The target was an HTH domain-containing protein from Clostridioides difficile, possibly a single domain of it: MNKRLLDIAELLLNSSDYITVDTIAEELKVSNKTIRNDLVILDEWLLEFNLSLDKKTGSGVIILGNEDIKLKVIRDINDKSNCIYAYSPEDRKLYICILS

The starting design was a 77-residue minibinder: PPPIESAAELRRMVADIRAGRVPLAEAERQQAQINQAALLVRRQTGDPARRREHVRLFKSANRLVVELEREDAARNQ

Modelled complex:
């Protein structure tokens, strides 16, 4: 995962509602096309954490799933960890590593 | 009850919850079971069609549970 993809993930994980592609593009200072391409990659990456990217026409995108997993991913992104703990404490065997 | 395995079963549960026949807690329980089952299928299957089907179910369950939770919260305001 590159830095821009992690920045998008953090932005969405910290949001309680949908964010439009326009808003994401403005925040990260890139084109809407770049964000749409990034979201395709992010969609597959989130599945590895057992999180889902939900797209709603007119409203934008949101990350859905287990709240404990969301908090762990946020924490690990911010701690510059080589690996993100992808699942709840009951499912501690599950690691996804950031290869950047 | 056994885990929901299809979109039709999921839609039926959502309708039952909206009608008050089934408690909202059942949706949250089924979401957890669908999430766990879908992760295992995604990691073990070599069949792209089965992977897509389970990804679709996983995403639908996440969306519908959030919708039900928001509807319940709005009703209790």
């Amino acid at each position: 995962m590159n830095k821009r993809l992690l920045d998008i993930a953090e932005l969405l994980l910290n949001s309680s509602d949908y964010i439009t592609v326009d808003t994401i593009a403005e925040e990260l200072k890139v084109s809407n096309k770049t964000i749409r391409n990034d979201l395709v990659i992010l969609d597959e990456w989130l599945l590895e954490f057992n999180l889902s990217l939900d797209k709603k026409t007119g409203s934008g995108v949101i990350i859905l799933g287990n709240e404990d997993i969301k908090l762990k991913v946020i924490r690990d992104i911010n701690d510059k960890s080589n690996c993100i703990y992808a699942y709840s404490p009951e499912d501690r065997k599950l690691y996804i590593c950031i290869l950047s | 009850p056994p885990p929901i395995e299809s979109a039709a079963e999921l839609r039926r549960m959502v309708a039952d919850i909206r009608a008050g026949r089934v408690p909202l807690a059942e949706a949250e329980r089924q979401q957890a079971q669908i999430n766990q089952a879908a992760l295992l299928v995604r990691r073990q299957t070599g069949d792209p069609a089965r992977r897509r089907e389970h990804v679709r179910l996983f995403k639908s369950a996440n969306r519908l549970v959030v919708e039900l939770e928001r509807e319940d919260a709005a009703r209790n305001q």

The site centred on target L47, N50, L51, S52 and L64, a patch of leucines and small polar residues spanning helix, loop and strand, bordered by acidic D43, E44, E48 and D54. The binder faced it with helices 2 and 3. None of these binders was made or assayed; all structures and binding effects were computed. Each variant was compared with the parent, the best design at that point, and all mutations refer to the binder.

## Variant 1

The binder bearing R42Y/V55S/F58R/R70M was predicted to underperform the parent by a wide margin. Binder V55 and F58 had both rested on target L47, R42 had hydrogen-bonded to target N50 and the L47 backbone, and R70 had paired with target D17. The variant could not be placed reliably. Putting polar side chains over L47 may have contributed, although the four effects could not be separated.

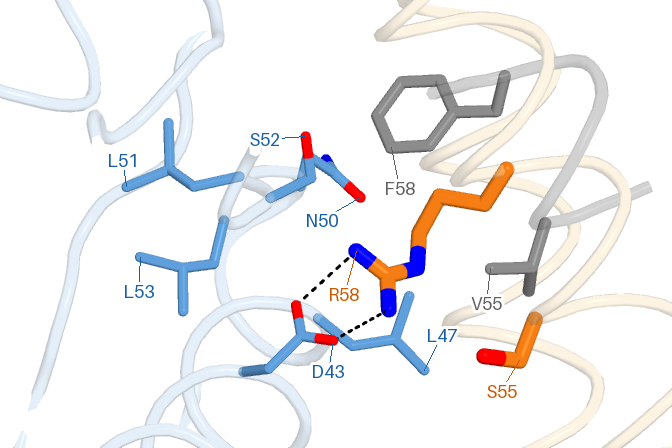
F58R and V55S near target L47, N50, L51 and S52, with old side chains in gray, new ones in orange and target residues in blue. Dashes in these pictures mark polar contacts in a single prediction; only those that persist from model to model count as bonds in the text.

## Variant 2

With R63I, the predicted affinity for the target fell sharply. Binder R63 had formed a salt bridge with target D54 and a hydrogen bond to the target K55 backbone. Isoleucine, short and nonpolar, can supply neither, which probably explains why this one change left the binding orientation uncertain.

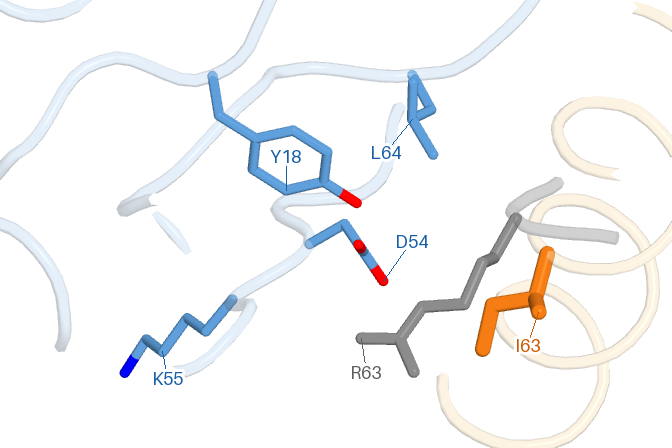
R63I overlaid on the parent pose, beside target D54, K55 and L64.

## Variant 3

Modelled binding under R42W/R43F/V55W/R63F was severely impaired, and no dependable complex emerged. Aromatic rings replaced three binder arginines, including R43 and R63, the partners of target E48 and D54. Added hydrophobic bulk apparently could not substitute for charge pairing along the acidic border.

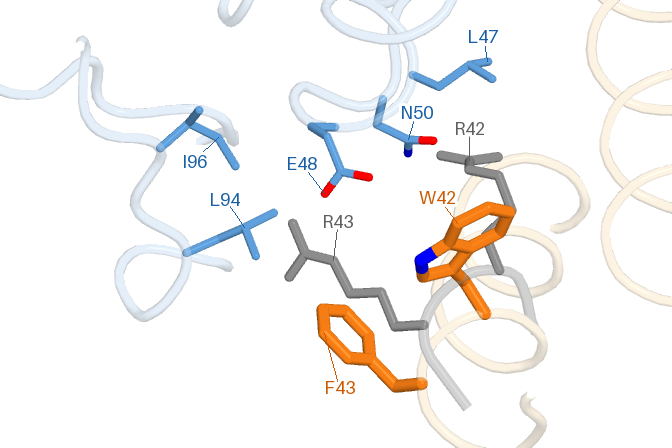
R42W and R43F overlaid on the parent pose, near target L47, E48, N50 and L94.

## Variant 4

Against the parent, the Q36S/F58L/N62Q/R70L variant was predicted to bind far more weakly. Binder Q36 had only grazed target N50, but F58 had covered target L47, N50, L51 and S52, and N62 had hydrogen-bonded to target S52. The new geometry was unresolved. Reduced coverage by leucine, an overlong amide at 62 and removal of the salt bridge to target D17 were all plausible costs.

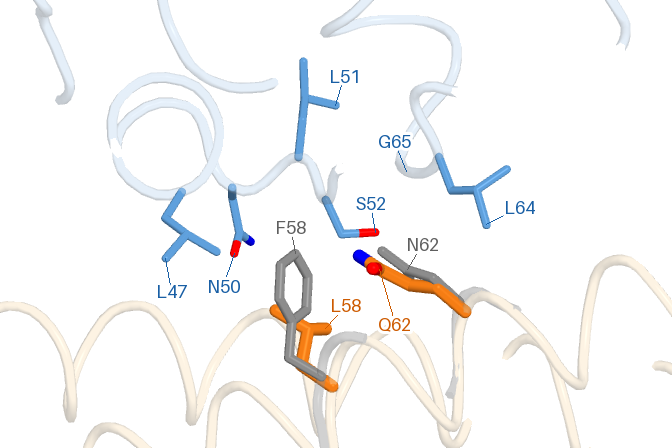
F58L and N62Q overlaid on the parent pose, near target L47, S52 and L64.

## Variant 5

Computationally, the binder carrying R43L/R51K/F58H/R63M bound much less favorably than the parent and had no well-defined position. Lysine kept the charge that had paired with target E44, but leucine and methionine removed those facing target E48 and D54. Histidine also offered the central patch a smaller, more polar ring, which may have compounded the loss.

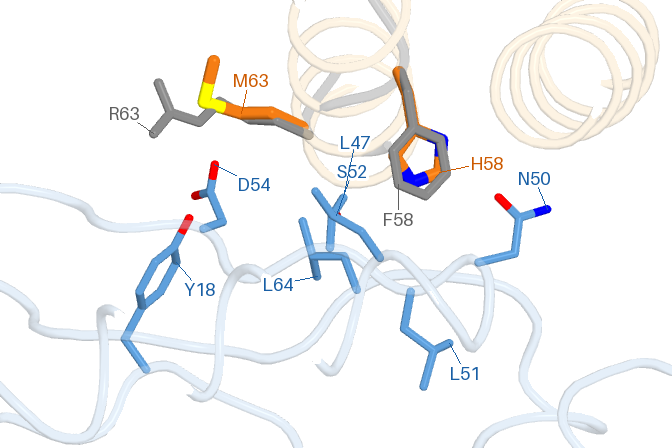
F58H and R63M overlaid on the parent pose, near target L47, D54 and L64.

## Variant 6

Adding R42H/F58Y/N62R/R63T was expected to make binding much weaker. Histidine and threonine lack the reach of the arginines that had engaged target N50 and D54, while arginine at 62 is far longer than the asparagine that had met target S52. Without a trustworthy structure, the effect of the tyrosine hydroxyl remained unknown.

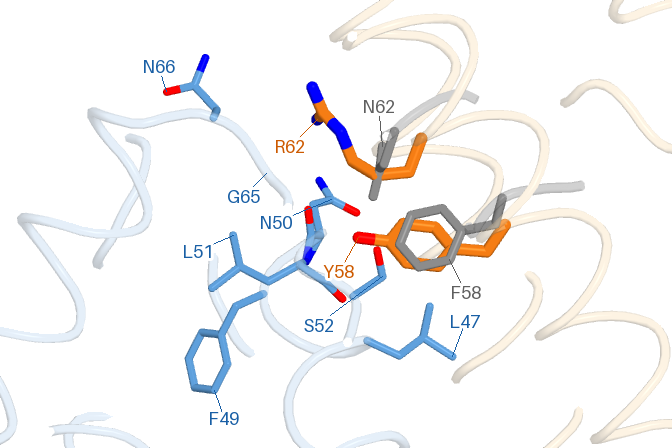
F58Y and N62R near target L47, N50, S52 and G65.

## Variant 7

The binder bearing N35I/R42H/F58L/R63Q fell far short of the parent in predicted binding, with no reliable placement. Binder N35 had bonded to target N50 through its backbone, which isoleucine could in principle still do. Likelier costs were the smaller side chains at 42 and 58, over target L47, and the neutral glutamine opposite target D54.

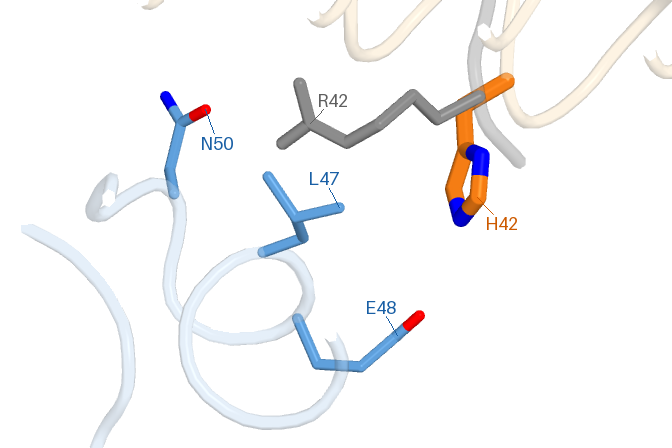
R42H overlaid on the parent pose, beside target L47, E48 and N50.

## Variant 8

With L39I/V55T/R63H/R70N, computed affinity dropped steeply and the interface became uncertain. The first two changes were modest, altering branching beside target N50 and adding a hydroxyl beside target L47. The others removed the arginines paired with target D54 and D17, and may have mattered more.

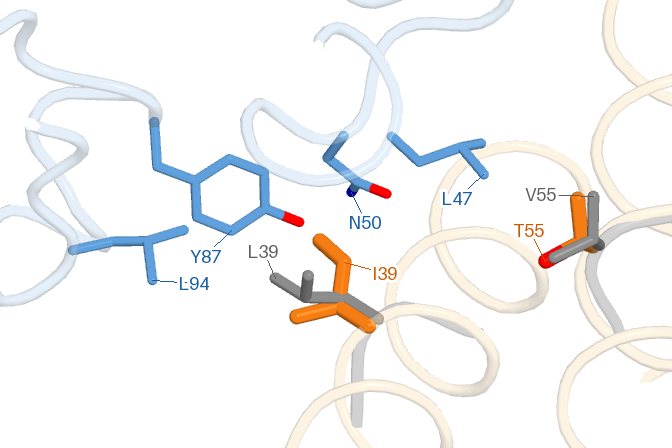
L39I and V55T overlaid on the parent pose, near target L47 and N50.

## Variant 9

Predicted binding under Q36S/R42Y/F58Q/R63K was greatly impaired. Glutamine replaced the ring lying on target L47 and L51, and tyrosine replaced the arginine bonded to target N50. No credible complex was obtained, so keeping a positive charge opposite target D54 was insufficient in this combination. The starting design remained the parent.

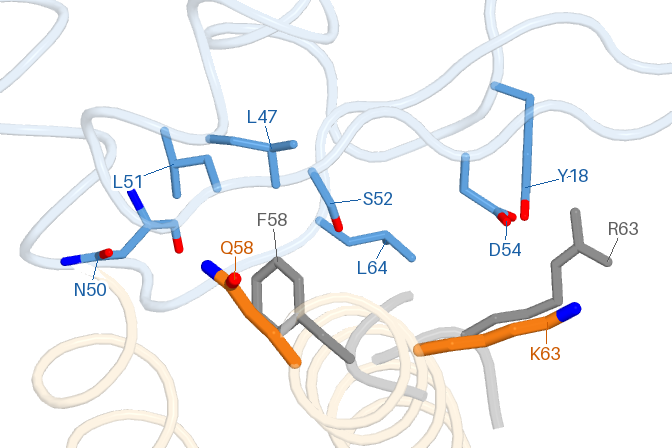
F58Q and R63K near target L47, L51, D54 and L64.

## Variant 10

Relative to the parent, the Q30R/Q36R/R51H/R52Q variant was predicted to bind more tightly. Binder R51 had formed a salt bridge with target E44, and R52 had lacked a steady partner. Now H51 packed against E44, and both H51 and Q52 hydrogen-bonded to it. A carboxylate can accept several hydrogen bonds, so two compact donors may have suited it better than one long arginine. Neither R30 nor R36 held a lasting contact.

The binder also shifted. Its N35 gained hydrogen bonds to target N50 and the L47 backbone, and its L39 settled on target L47. Binder R42 left those target residues and paired with target E44 and E48 instead. No single mutation could be credited, and all four were carried forward.

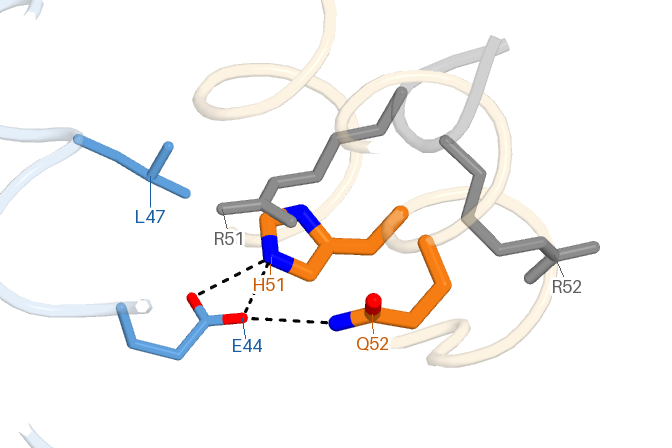
R51H and R52Q beside target E44 and L47.

## Variant 11

In the computation, the binder carrying R42Q/K59D/N62Q/R63E bound far less favorably than the new parent and could not be positioned with confidence. Binder K59 and R63 had paired with target D43 and D54, so reversing their charges probably turned attraction into repulsion. R42Q also removed the charge bridging target E44 and E48, and N62Q lengthened the amide that had bonded to target S52.

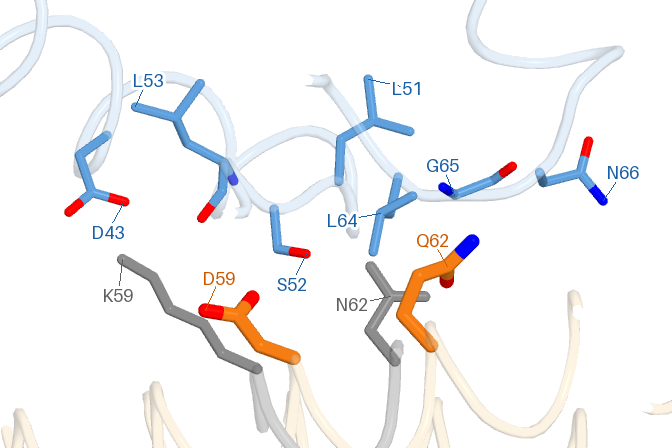
N62Q and K59D overlaid on the parent pose, near target D43, S52 and L64.

## Variant 12

Adding A32R/R43S was expected to tighten binding. Binder A32 had only brushed target N50, whereas R32 reached a target loop and lay against Y87 and P89, ring surfaces that suit arginine's long chain and flat tip. Binder R36 gained packing on target P89 and binder V66 on target G65, although binder N62 stopped packing on target L64.

Position 43 had lost its contacts in the earlier shift, and serine made none. The contacts thus pointed to R32 as the likelier contributor, though it was not tested alone. Both mutations entered the parent.

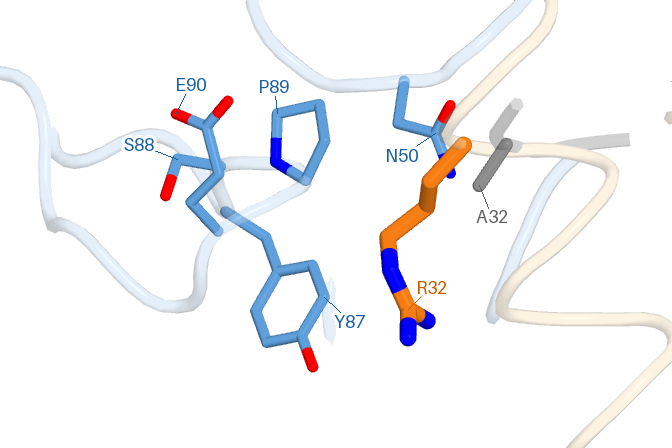
A32R near target N50, Y87 and P89.

## Variant 13

The binder bearing Q31N was predicted to underperform the parent. Binder Q31 had hydrogen-bonded to target N50, while N31 made no persistent contact. Asparagine carries the same amide on a chain one methylene shorter, so the loss was most simply explained by reach.

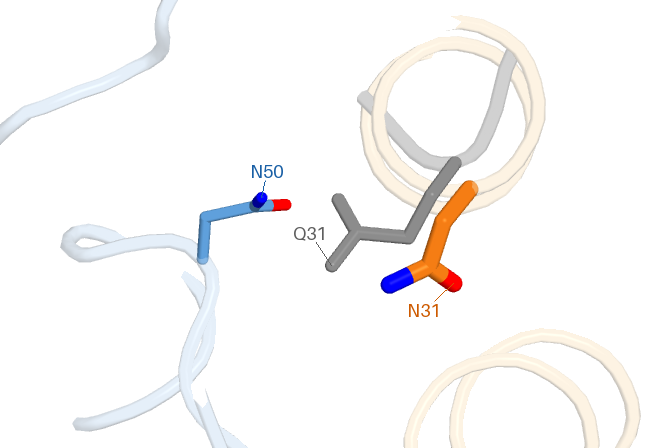
Q31N beside target N50.

## Variant 14

With Q31E/R32L/R36M/Q52M, modelled affinity fell heavily and no clear binding mode remained. Binder R32 and R36 had lain on the target loop around P89, with R36 also pairing with target E90. The mutations removed both charges, put an acid in place of the amide at target N50, and withdrew a hydrogen-bond donor from target E44. The more negative binder was probably a poorer match for this acidic site.

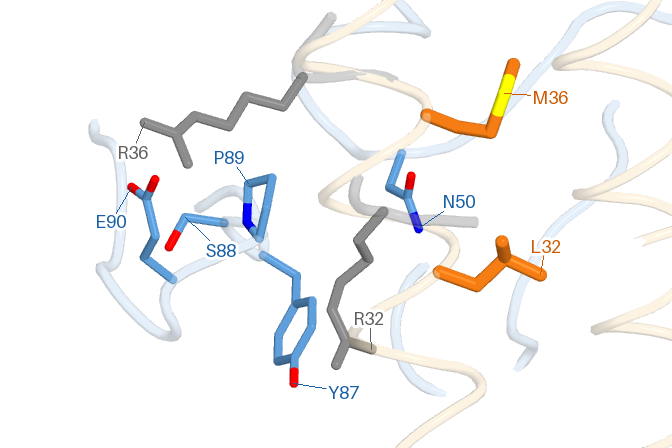
R32L and R36M overlaid on the parent pose, near target Y87, P89 and E90.

## Variant 15

Computed binding under Q31N/L39Y/R42E/N62H was strongly impaired, leaving the new contacts uncertain. Q31N had already been unfavorable alone, and R42E probably added repulsion from target E44 and E48. Bulkier rings also replaced binder L39, which had rested on target L47, and binder N62, which had bonded to target S52 and the L64 backbone.

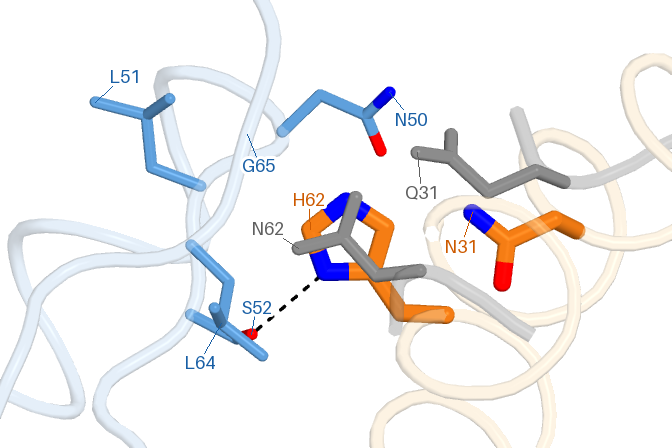
N62H and Q31N near target N50, S52 and L64.

## Variant 16

Compared with the parent, the R42A/F58V/N62G/R63K variant was predicted to bind much more weakly, with no dependable orientation. Every side chain became smaller. This removed the charge facing target E44 and E48, the ring over target L47 and L51, and the amide at target S52, though lysine kept a charge for target D54. Glycine may also have destabilized helix 3.

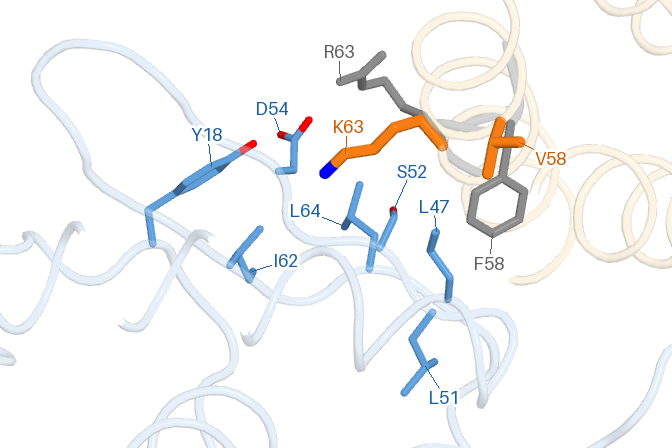
F58V and R63K overlaid on the parent pose, near target L47, L51, D54 and L64.

## Variant 17

Computationally, the binder carrying Q31L/H51N bound far less well than the parent, and its placement was unreliable. Leucine could not reproduce the hydrogen bond from binder Q31 to target N50. Asparagine can donate hydrogen bonds, but lacks the ring with which binder H51 had packed on target E44. Either loss, or both, could have been responsible.

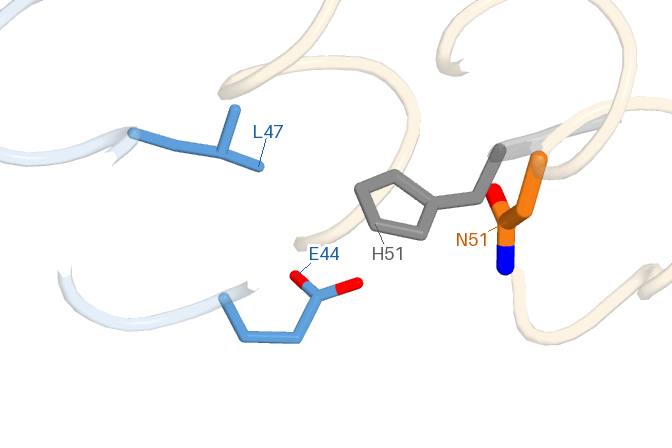
H51N overlaid on the parent pose, beside target E44 and L47.

## Variant 18

Adding Q44R was expected to strengthen binding. Neither side chain at binder position 44 touched the target steadily, so direct contacts did not explain the gain. Longer-range attraction to the acidic site or stabilization of helix 2 was possible. The mutation was retained.

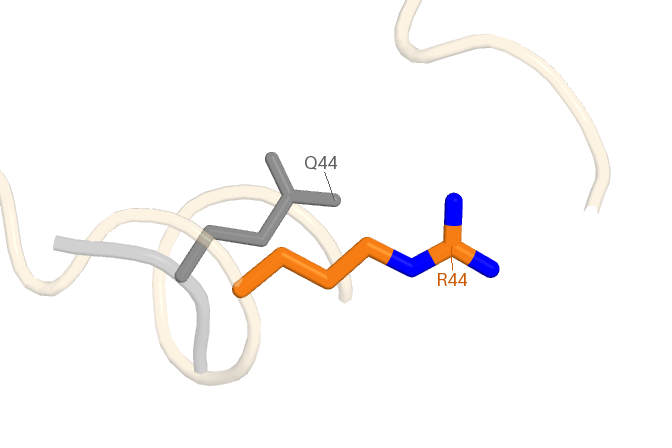
Q44R on the binder, with no target residue near enough to be drawn.

## Variant 19

The binder bearing R36M/R42Q/N62R/E69K was predicted to perform far below the parent and gave no reliable complex. Binder R36 had packed on target P89 but sat near the like charge of target R92, and binder E69 had no steady partner. Any relief of repulsion by methionine was apparently outweighed, perhaps by losing the salt bridges to target E44 and E48 and the compact amide at target S52.

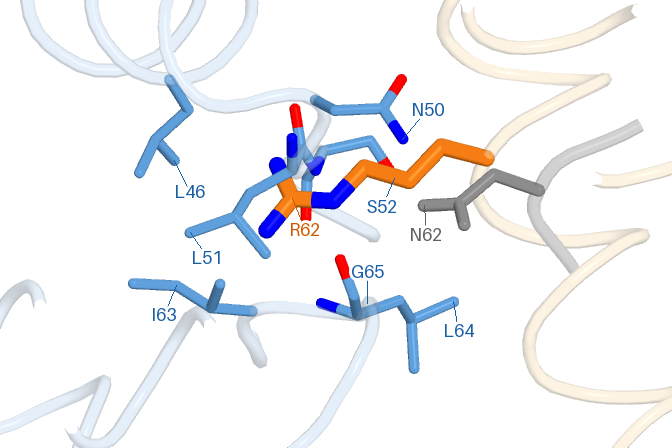
N62R overlaid on the parent pose, near target S52, L64 and G65.

## The best design and what the target favored

The best design was variant 18: PPPIESAAELRRMVADIRAGRVPLAEAERRQRQINRAALLVRSRTGDPARHQEHVRLFKSANRLVVELEREDAARNQ

It carried Q30R/A32R/Q36R/R43S/Q44R/R51H/R52Q, was predicted to bind far better than the starting design, and had a confidently modelled interface.

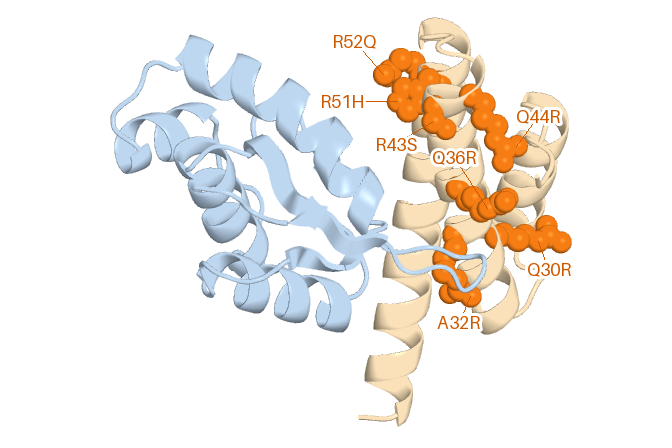
The final complex, with the target in pale blue, the binder in pale orange and side chains that differ from the start as orange spheres.

The predictions favored a hydrophobic centre, with binder L39, V55 and F58 gathered on target L47, and binder V66 nearby on target L64 and G65. Around it they favored hydrogen-bonding side chains of suitable length: Q31 and N35 for target N50, N62 for target S52 and the L64 backbone, and H51 and Q52 for target E44. The acidic border was matched by long, positive side chains, with binder R42 at target E44 and E48, K59 at target D43, and R63 at target D54. Binder arginines at 32 and 36 extended the interface to target Y87 and P89.

Single mutations supported arginine over isoleucine at 63, glutamine over asparagine at 31, and arginine over glutamine at the noncontacting position 44. The other preferences were inferred from contacts and combined mutations. The predictions disfavored combinations that placed acids opposite the acidic border or traded its arginine partners for hydrophobic residues, as well as every variant that altered binder R42, F58, N62 or R63. The predicted gains all came from keeping those residues and adjusting the positions around them.